# Mutating an antibody against ribosomal silencing factor RsfS

This antibody Fv covers a surface of strands, helices and loops on the ribosomal silencing factor RsfS from Chloroflexota, where aromatic and aliphatic side chains mix with polar ones. All structures and binding outcomes here are computed predictions, not measurements.

Target: MWYHSFRPVSNRARRALLDSETLAQRAVDVLSDRKALDIALIDISKNATFTDYFVIATAQSPLQFNALAEYLESDLGPEGVDLRHKEGTPDSGWMLLDFGDIIVHIFSPEQRQYYRLEDLWGRTSPVVRFAD

Starting antibody: VH: QVQLVQSGAEVKKPGASVKVSCKASGYTFGVFVMHWVRQAPGQGLEWMGWIMIALDDTNYAQKVQGRVTMTADTSTSTAYMDLRSLRSDDTAVYYCARGIFPPGIAVWGQGTTVTVSS VL: DIVMTQTPLSLSVTPGQPASISCKSSQSLVNSLGNSYLYWYLQKPGQPPQLLIYEASKRASGVPDRFSGSGSGTDFTLKISRVEAEDVGIYYCMQDKDLTPTFGQGTKVEIK

Here is the predicted structure of the unmutated complex.
Amino acid sequence: MWYHSFRPVSNRARRALLDSETLAQRAVDVLSDRKALDIALIDISKNATFTDYFVIATAQSPLQFNALAEYLESDLGPEGVDLRHKEGTPDSGWMLLDFGDIIVHIFSPEQRQYYRLEDLWGRTSPVVRFAD
Amino acid sequence: QVQLVQSGAEVKKPGASVKVSCKASGYTFGVFVMHWVRQAPGQGLEWMGWIMIALDDTNYAQKVQGRVTMTADTSTSTAYMDLRSLRSDDTAVYYCARGIFPPGIAVWGQGTTVTVSS
Amino acid sequence: DIVMTQTPLSLSVTPGQPASISCKSSQSLVNSLGNSYLYWYLQKPGQPPQLLIYEASKRASGVPDRFSGSGSGTDFTLKISRVEAEDVGIYYCMQDKDLTPTFGQGTKVEIK
């Protein structure tokens, strides 16, 4: 009798894709938990159709660059969110991780100012900054 | 790996318009700024403008302001430059180029020759 | 617009000898961290421009170490320690400090 009250057996419902806002918050949480600095979220969904959010963070060393990228891939992979494209290197001071509905940018402190990405993208898009 | 392939040469009369295409591959097209730069025969490089594709935001050089429109189609990874009211001094090779993100100009298309003559 | 002035406009160099190109901007190109928004390009005959130097002094990937950039603020120099045949072309400086790029007039380098 207790089997009838629990559910029919199914193996198809264990994975649901995150909506883009939840995915962006998840990426922010991973970056924050791993001590990335100056985390910013830019909602570009009103202006673009190819992605919904840019997530921007600062890494203080080449080692932290690689660690942040690895944590994002390992946390989002089980959720069915695969890395589509990766560009840049820790030595260049910039990395891009394209997860589809969100794009994560990791900068060194110097290159973050040099590239001026959030200043440019924040001209016409809402920006949320996370305190550290 | 990053490639920018432009449309073929164009011959136009004064007063006409031209639309040059730039097909991108090997990167996340919409994230980057696309510049357009032209070079008249025997002359230096002249920046015409950029498009910030994700925001559909543009910045045009003063000399071509009002005659140029830069657009992009992220579904085909193609940028476009439309120059109207052509004059003989618009004869040039037109380049698309991806920025180093966003402040540089690092990867260039092969160029499109536009000839304006009566 | 920020005006970029190159000197010389033409340079004829014996193979294996050094070359030096000056670029001056009408305004300072430095940011608050001391980096300059200054770039050097080479346009070989019949080719699009290719990036040589960014941030005034950093070589782009694959650029030989005989190319070096120096300077800050308004005065910049590109040096080629030993000019080779493949270095023939027109060299341009460029700035993008205000996200409105401008180029120098170009310096034609040829082998004599």
């Amino acid at each position: 009798m207790w089997y009838h009250s629990f559910r029919p057996v199914s193996n198809r419902a264990r994975r649901a894709l995150l909506d883009s806002e939840t995915l962006a918050q998840r990426a922010v949480d991973v970056l924050s938990d791993r001590k990335a600095l100056d985390i910013a979220l830019i909602d570009i969904s009103k202006n673009a159709t190819f992605t919904d959010y840019f997530v921007i963070a600062t890494a203080q060393s080449p080692l932290q660059f690689n660690a942040l990228a690895e944590y994002l891939e390992s946390d989002l992979g089980p959720e069915g969110v695969d890395l589509r494209h990766k560009e840049g290197t820790p030595d260049s001071g910039w990395m891009l991780l394209d997860f589809g509905d969100i794009i994560v940018h990791i900068f060194s402190p110097e290159q973050r100012q040099y590239y001026r990405l959030e200043d440019l993208w924040g001209r016409t898009s809402p920006v949320v900054r996370f305190a550290d | 790996q990053v490639q920018l392939v432009q449309s073929g040469a164009e011959v136009k009369k004064p007063g006409a318009s031209v639309k040059v295409s730039c097909k991108a591959s090997g990167y996340t097209f919409g994230v980057f700024v696309m510049h357009w730069v032209r070079q008249a025969p025997g002359q230096g490089l002249e920046w015409m403008g950029w498009i910030m594709i994700a925001l559909d935001d543009t910045n045009y050089a003063q000399k071509v302001q009002g005659r140029v429109t830069m657009t992009a189609d992220t579904s085909t990874s193609t940028a476009y430059m439309d120059l109207r009211s052509l004059r003989s001094d618009d004869t040039a090779v037109y380049y698309c180029a991806r920025g180093i993100f966003p402040p540089g100009i690092a990867v260039w298309g092969q160029g499109t020759t536009v000839t304006v003559s009566s | 617009d920020i005006v970029m002035t190159q000197t010389p406009l033409s340079l004829s160099v014996t193979p294996g000898q050094p070359a030096s190109i000056s670029c001056k901007s009408s305004q300072s190109l430095v940011n608050s961290l001391g980096n300059s928004y200054l770039y050097w390009y080479l346009q070989k005959p019949g080719q699009p421009p290719q990036l040589l130097i960014y941030e005034a002094s950093k070589r782009a990937s694959g650029v030989p170490d005989r190319f070096s950039g120096s300077g800050s603020g308004t005065d910049f120099t590109l040096k080629i320690s030993r000019v080779e045949a493949e270095d023939v072309g027109i060299y341009y400086c460029m700035q993008d400090k205000d996200l409105t790029p401008t180029f120098g007039q170009g310096t034609k380098v040829e082998i004599k």

Numbering is sequential along each chain, and antibody residues are marked heavy or light.

## Heavy A54F and light Y37T

Q: Heavy A54 in CDR-H2 touches target F50, F54 and W121, while light Y37 in CDR-L1 meets target Y114 and R116. How do phenylalanine and threonine fare?

A: The mutant underperforms the parent sequence in silico. Phenylalanine adds target I44 and A48, but threonine only grazes target Y114. Crowding or the lost tyrosine ring could be responsible.

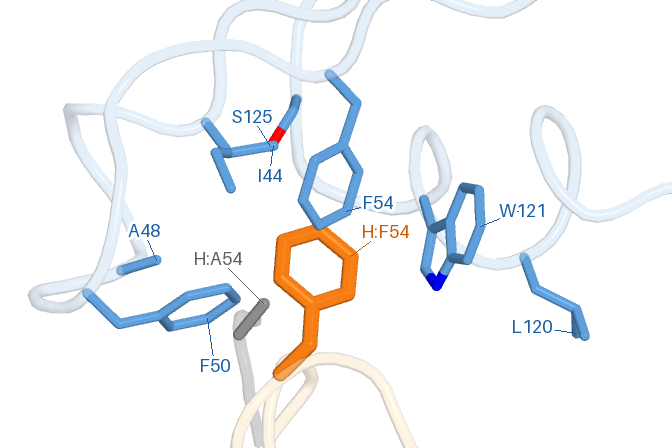
Heavy A54F, old side chain gray and new orange, with target residues including F50, F54 and W121 in blue. In every panel, a dashed line is a polar contact in that particular model; the text goes by what most predictions agree on, which may be fewer bonds.

## Light Y37Q and Y39I

Q: Light Y37 rests against target Y114 and R116, and light Y39 hydrogen-bonds to target Y114. What if both tyrosines go?

A: The pair underperforms in silico. Glutamine still touches target Y114, isoleucine has no steady contact, and light E55 loses target Q111 and Y114. The tyrosines probably organize this patch.

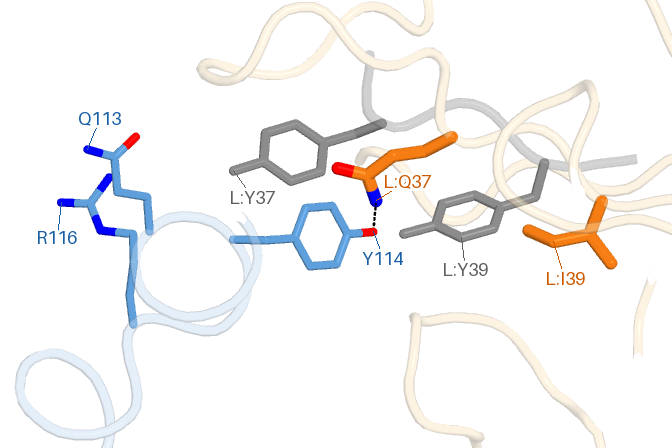
Light Y37Q and Y39I beside target Q113, Y114 and R116.

## Heavy V31S and light K97L

Q: Heavy V31 in CDR-H1 touches target F50, F54, L96 and I103, and light K97 in CDR-L3 makes a backbone hydrogen bond to target R116. What do serine and leucine change?

A: The mutant roughly ties in silico and is set aside. Serine only brushes the hydrophobic patch, while leucine keeps the bond, which needs no particular side chain.

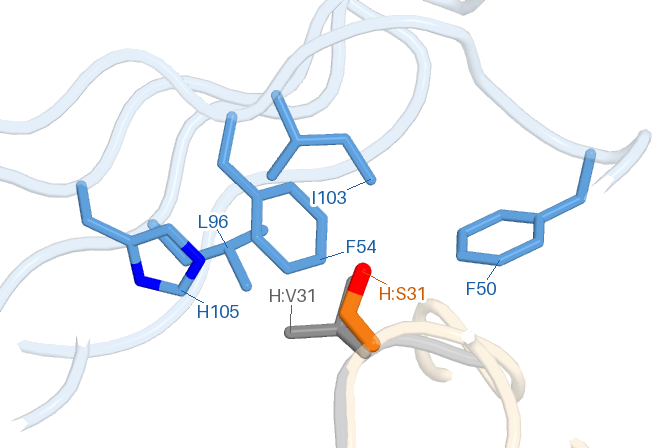
Heavy V31S near target F50, F54, L96 and I103.

## Heavy D56N

Q: Heavy D56 in CDR-H2 has no steady target contact. Does a neutral amide matter here?

A: It outperforms in silico and joins the parent sequence. Asparagine makes no steady contact either, so contacts do not explain the gain. Removing the charge may help.

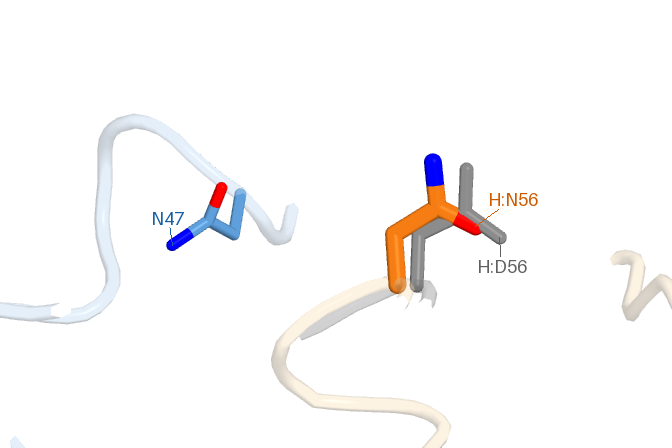
Heavy D56N near target N47.

## Heavy A54S and light L99V

Q: Heavy A54 touches target F50, and light L99 in CDR-L3 touches target L120. How do serine and valine compare?

A: Together they underperform in silico. Serine meets target F50 and W121, while valine loses target L120. The shorter reach, or a hydroxyl among aromatic rings, may be costly.

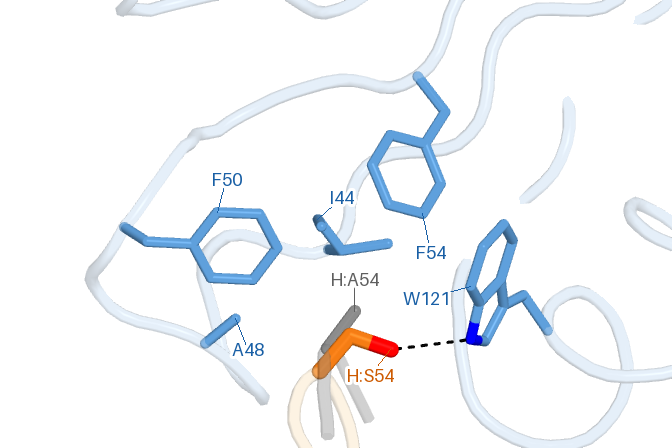
Heavy A54S near target F50, F54 and W121.

## Heavy N56R and light Y37R

Q: Heavy N56 has no steady partner, and light Y37 lies against target Y114. What happens with arginine at both?

A: This mutant underperforms by a wide margin in silico. Heavy R56 finds no partner, and light R37 scarcely meets target Y114. As in the other light Y37 mutants, light E55 loses its hydrogen bond to target Q111, suggesting that the ring supports it.

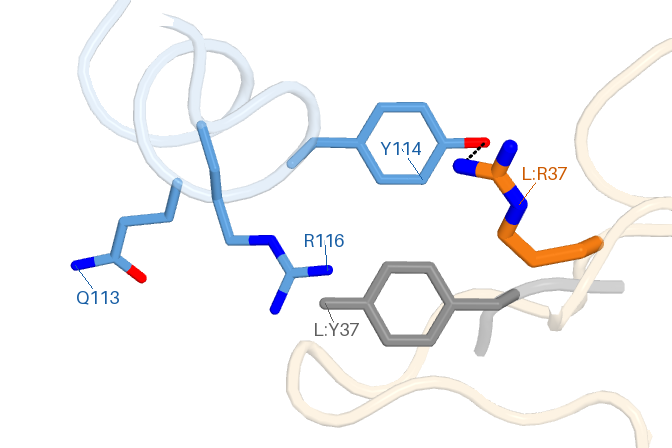
Light Y37R beside target Q113, Y114 and R116.

## Heavy V33Y

Q: Heavy V33 in CDR-H1 makes no steady contact. What does a larger, aromatic side chain do?

A: It underperforms in silico. Tyrosine reaches target L120, but light L99 loses that residue, light K97 loses target R116, and heavy F32 loses target L96. The ring seems to displace its neighbors.

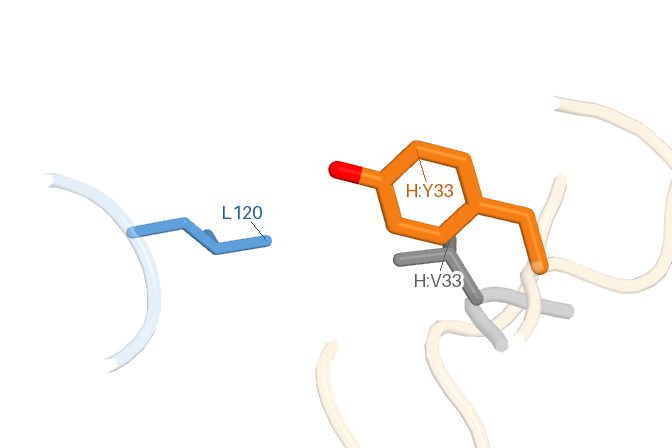
Heavy V33Y beside target L120.

## Heavy T28M and P103L

Q: Heavy T28 in CDR-H1 hydrogen-bonds to target D98, and heavy P103 in CDR-H3 rests on target Y114 and Y115. How do methionine and leucine fare?

A: In silico, they underperform severely. Methionine touches target F50, H85, D98 and I103 without the hydrogen bond, and leucine has no steady contact. Either loss could matter.

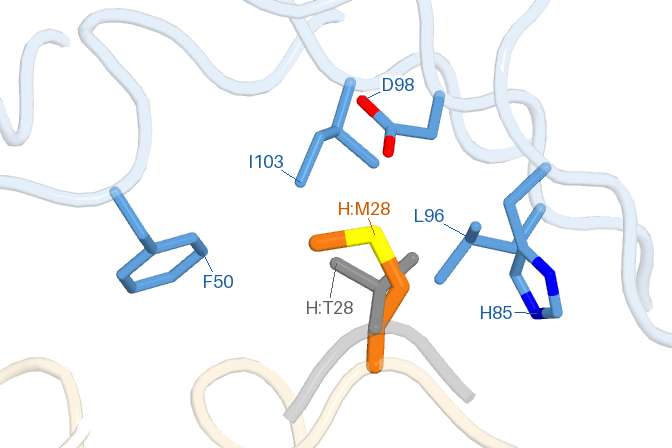
Heavy T28M among target F50, H85, D98 and I103.

## Heavy I53P and F101P

Q: Heavy I53 in CDR-H2 has no steady contact, while heavy F101 in CDR-H3 touches target W94, H105, F107, Y115 and L117. What do prolines do here?

A: The mutant outperforms in silico and becomes the parent sequence. Heavy P101 keeps target W94 and L117, heavy P102 gains target W94 and F107, and heavy I100 gains target L120, though heavy P103 loses contacts. Heavy P53 remains without a partner. Either proline may stiffen its loop in a useful shape.

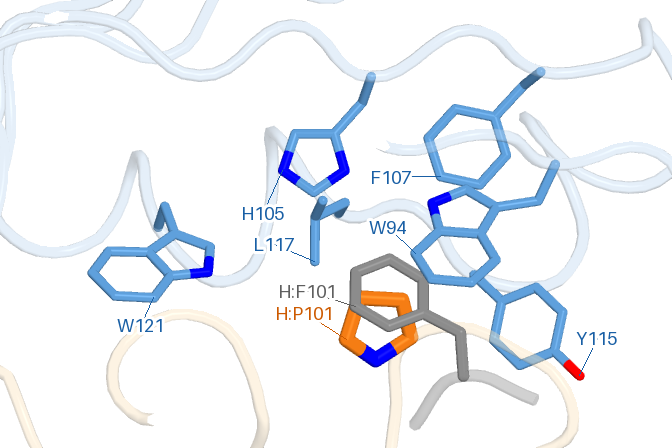
Heavy F101P among target W94, F107, Y115 and L117.

## Heavy V31A and G99L

Q: Heavy V31 touches target F50, F54, L96 and I103, while heavy G99 in CDR-H3 has no steady contact. What if one shrinks and the other grows?

A: The pair outperforms in silico, and both mutations carry forward. Alanine only skims the patch, and leucine has no steady partner. Heavy framework T74 now hydrogen-bonds to target T49 and touches target F50, while some CDR-H3 contacts fade. The antibody may settle differently, but neither mutation can be credited alone.

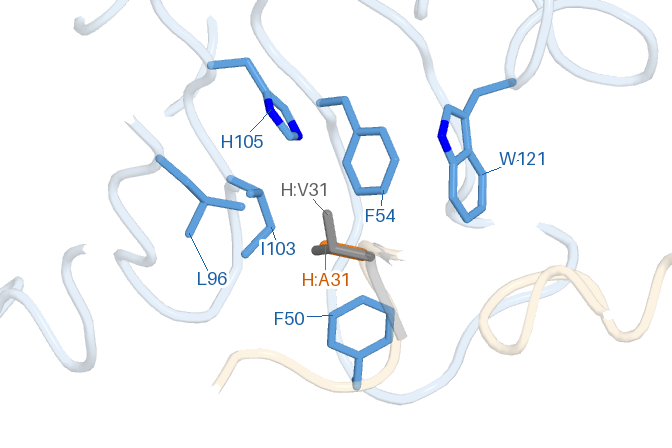
Heavy V31A near target F50, F54, L96 and I103.

## Heavy M52F

Q: Heavy M52 in CDR-H2 lies against target L120 and W121. How does phenylalanine compare?

A: It underperforms in silico. The ring adds target F54, but heavy A54 loses target W121 and heavy T74 loses its bond to target T49. Flexible methionine probably fits more easily.

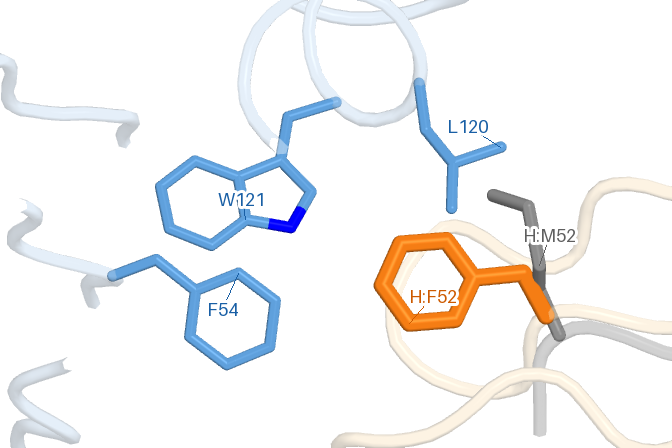
Heavy M52F beside target F54, L120 and W121.

## Heavy T28I

Q: Heavy T28 touches target F50 and hydrogen-bonds to target D98. What does similarly branched isoleucine do?

A: The mutant underperforms sharply in silico. Like methionine, isoleucine touches target F50, H85, D98 and I103 but offers the carboxylate no hydrogen bond. This single mutation points to the threonine hydroxyl as important.

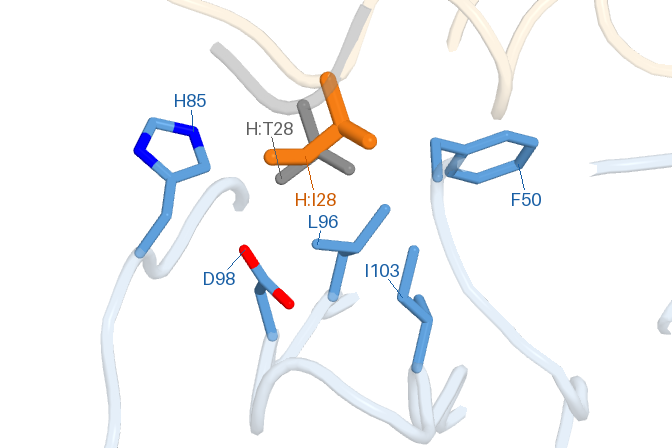
Heavy T28I among target F50, H85, D98 and I103.

## Heavy G30I

Q: Heavy G30 in CDR-H1 grazes target F50, F54 and W121. What does adding a side chain change?

A: The mutant about matches the parent sequence in silico and is not kept. Isoleucine reaches target T51 and I103 while heavy A54 loses target F50, so gains and losses may cancel.

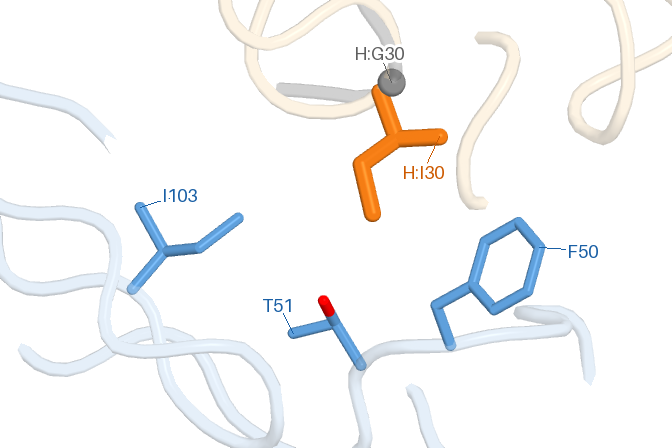
Heavy G30I near target F50, T51 and I103.

## Heavy V33Y and A54G

Q: Heavy V33 now brushes target L120 and W121, and heavy A54 rests on target F50 and W121. How does tyrosine pair with glycine?

A: The combination underperforms in silico. Tyrosine meets target Y115, L117 and L120, glycine makes only faint contact, and the antibody shifts, with heavy L55 losing target I44 and N47. Added bulk or the missing methyl may unseat CDR-H2.

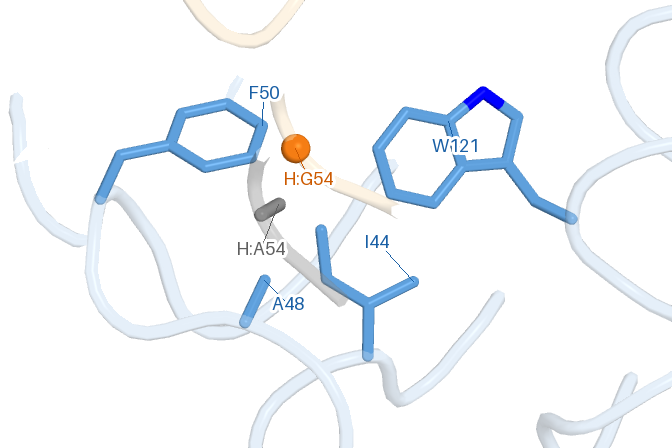
Heavy A54G near target I44, A48, F50 and W121.

## Heavy V33Y and D57S

Q: Heavy V33 brushes target L120 and W121, and heavy D57 in CDR-H2 forms a salt bridge with target R123. What about tyrosine with serine?

A: This mutant underperforms in silico. Tyrosine only grazes target L117, L120 and W121, the salt bridge disappears, and heavy M52 loses target L120. Both crowding and the lost charge pair are plausible causes.

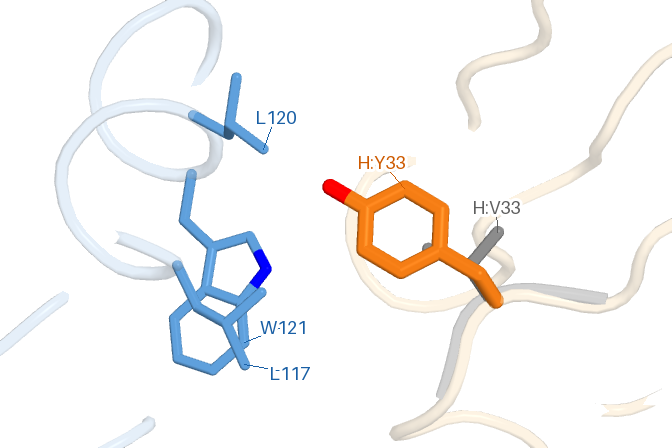
Heavy V33Y near target L117, L120 and W121.

## The resulting antibody

The best design carries heavy V31A, I53P, D56N, G99L and F101P. It far outperforms the start in silico, and its interface is predicted with confidence.

Final antibody: VH: QVQLVQSGAEVKKPGASVKVSCKASGYTFGAFVMHWVRQAPGQGLEWMGWIMPALNDTNYAQKVQGRVTMTADTSTSTAYMDLRSLRSDDTAVYYCARLIPPPGIAVWGQGTTVTVSS VL: DIVMTQTPLSLSVTPGQPASISCKSSQSLVNSLGNSYLYWYLQKPGQPPQLLIYEASKRASGVPDRFSGSGSGTDFTLKISRVEAEDVGIYYCMQDKDLTPTFGQGTKVEIK

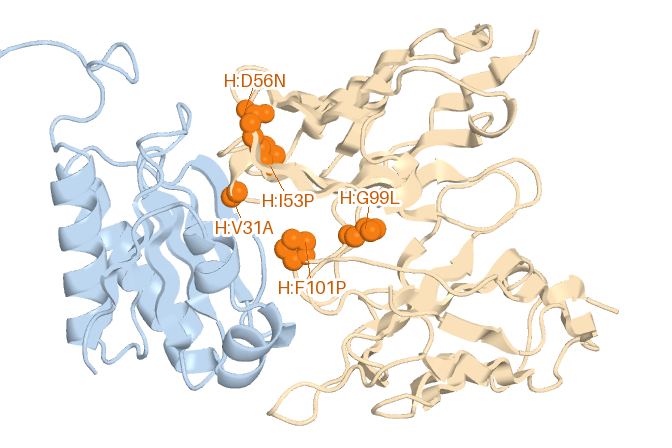
The final complex, with the target pale blue, the antibody pale orange and mutated side chains as orange spheres.

## What RsfS wants from a binder

The predictions favor hydrophobic packing with well-matched polar partners, most clearly the heavy T28 hydroxyl at target D98. They retain salt bridges from heavy D57 and R98 to target R123 and E87. Around target F50, L120 and W121, they favor flexible heavy M52, small heavy A54 and aliphatic light L99. Light Y37 and Y39 supply rings and hydrogen bonds at target Y114, while heavy F32 and CDR-H3 prolines cover target W94.

Neutral heavy N56 is favored, as are heavy P53 with P101 and heavy A31 with L99, although paired mutations leave individual roles uncertain. The predictions argue against hydrophobic replacements for heavy T28, aromatic rings at heavy positions 33 and 52, and removing the light tyrosines that hold target Y114.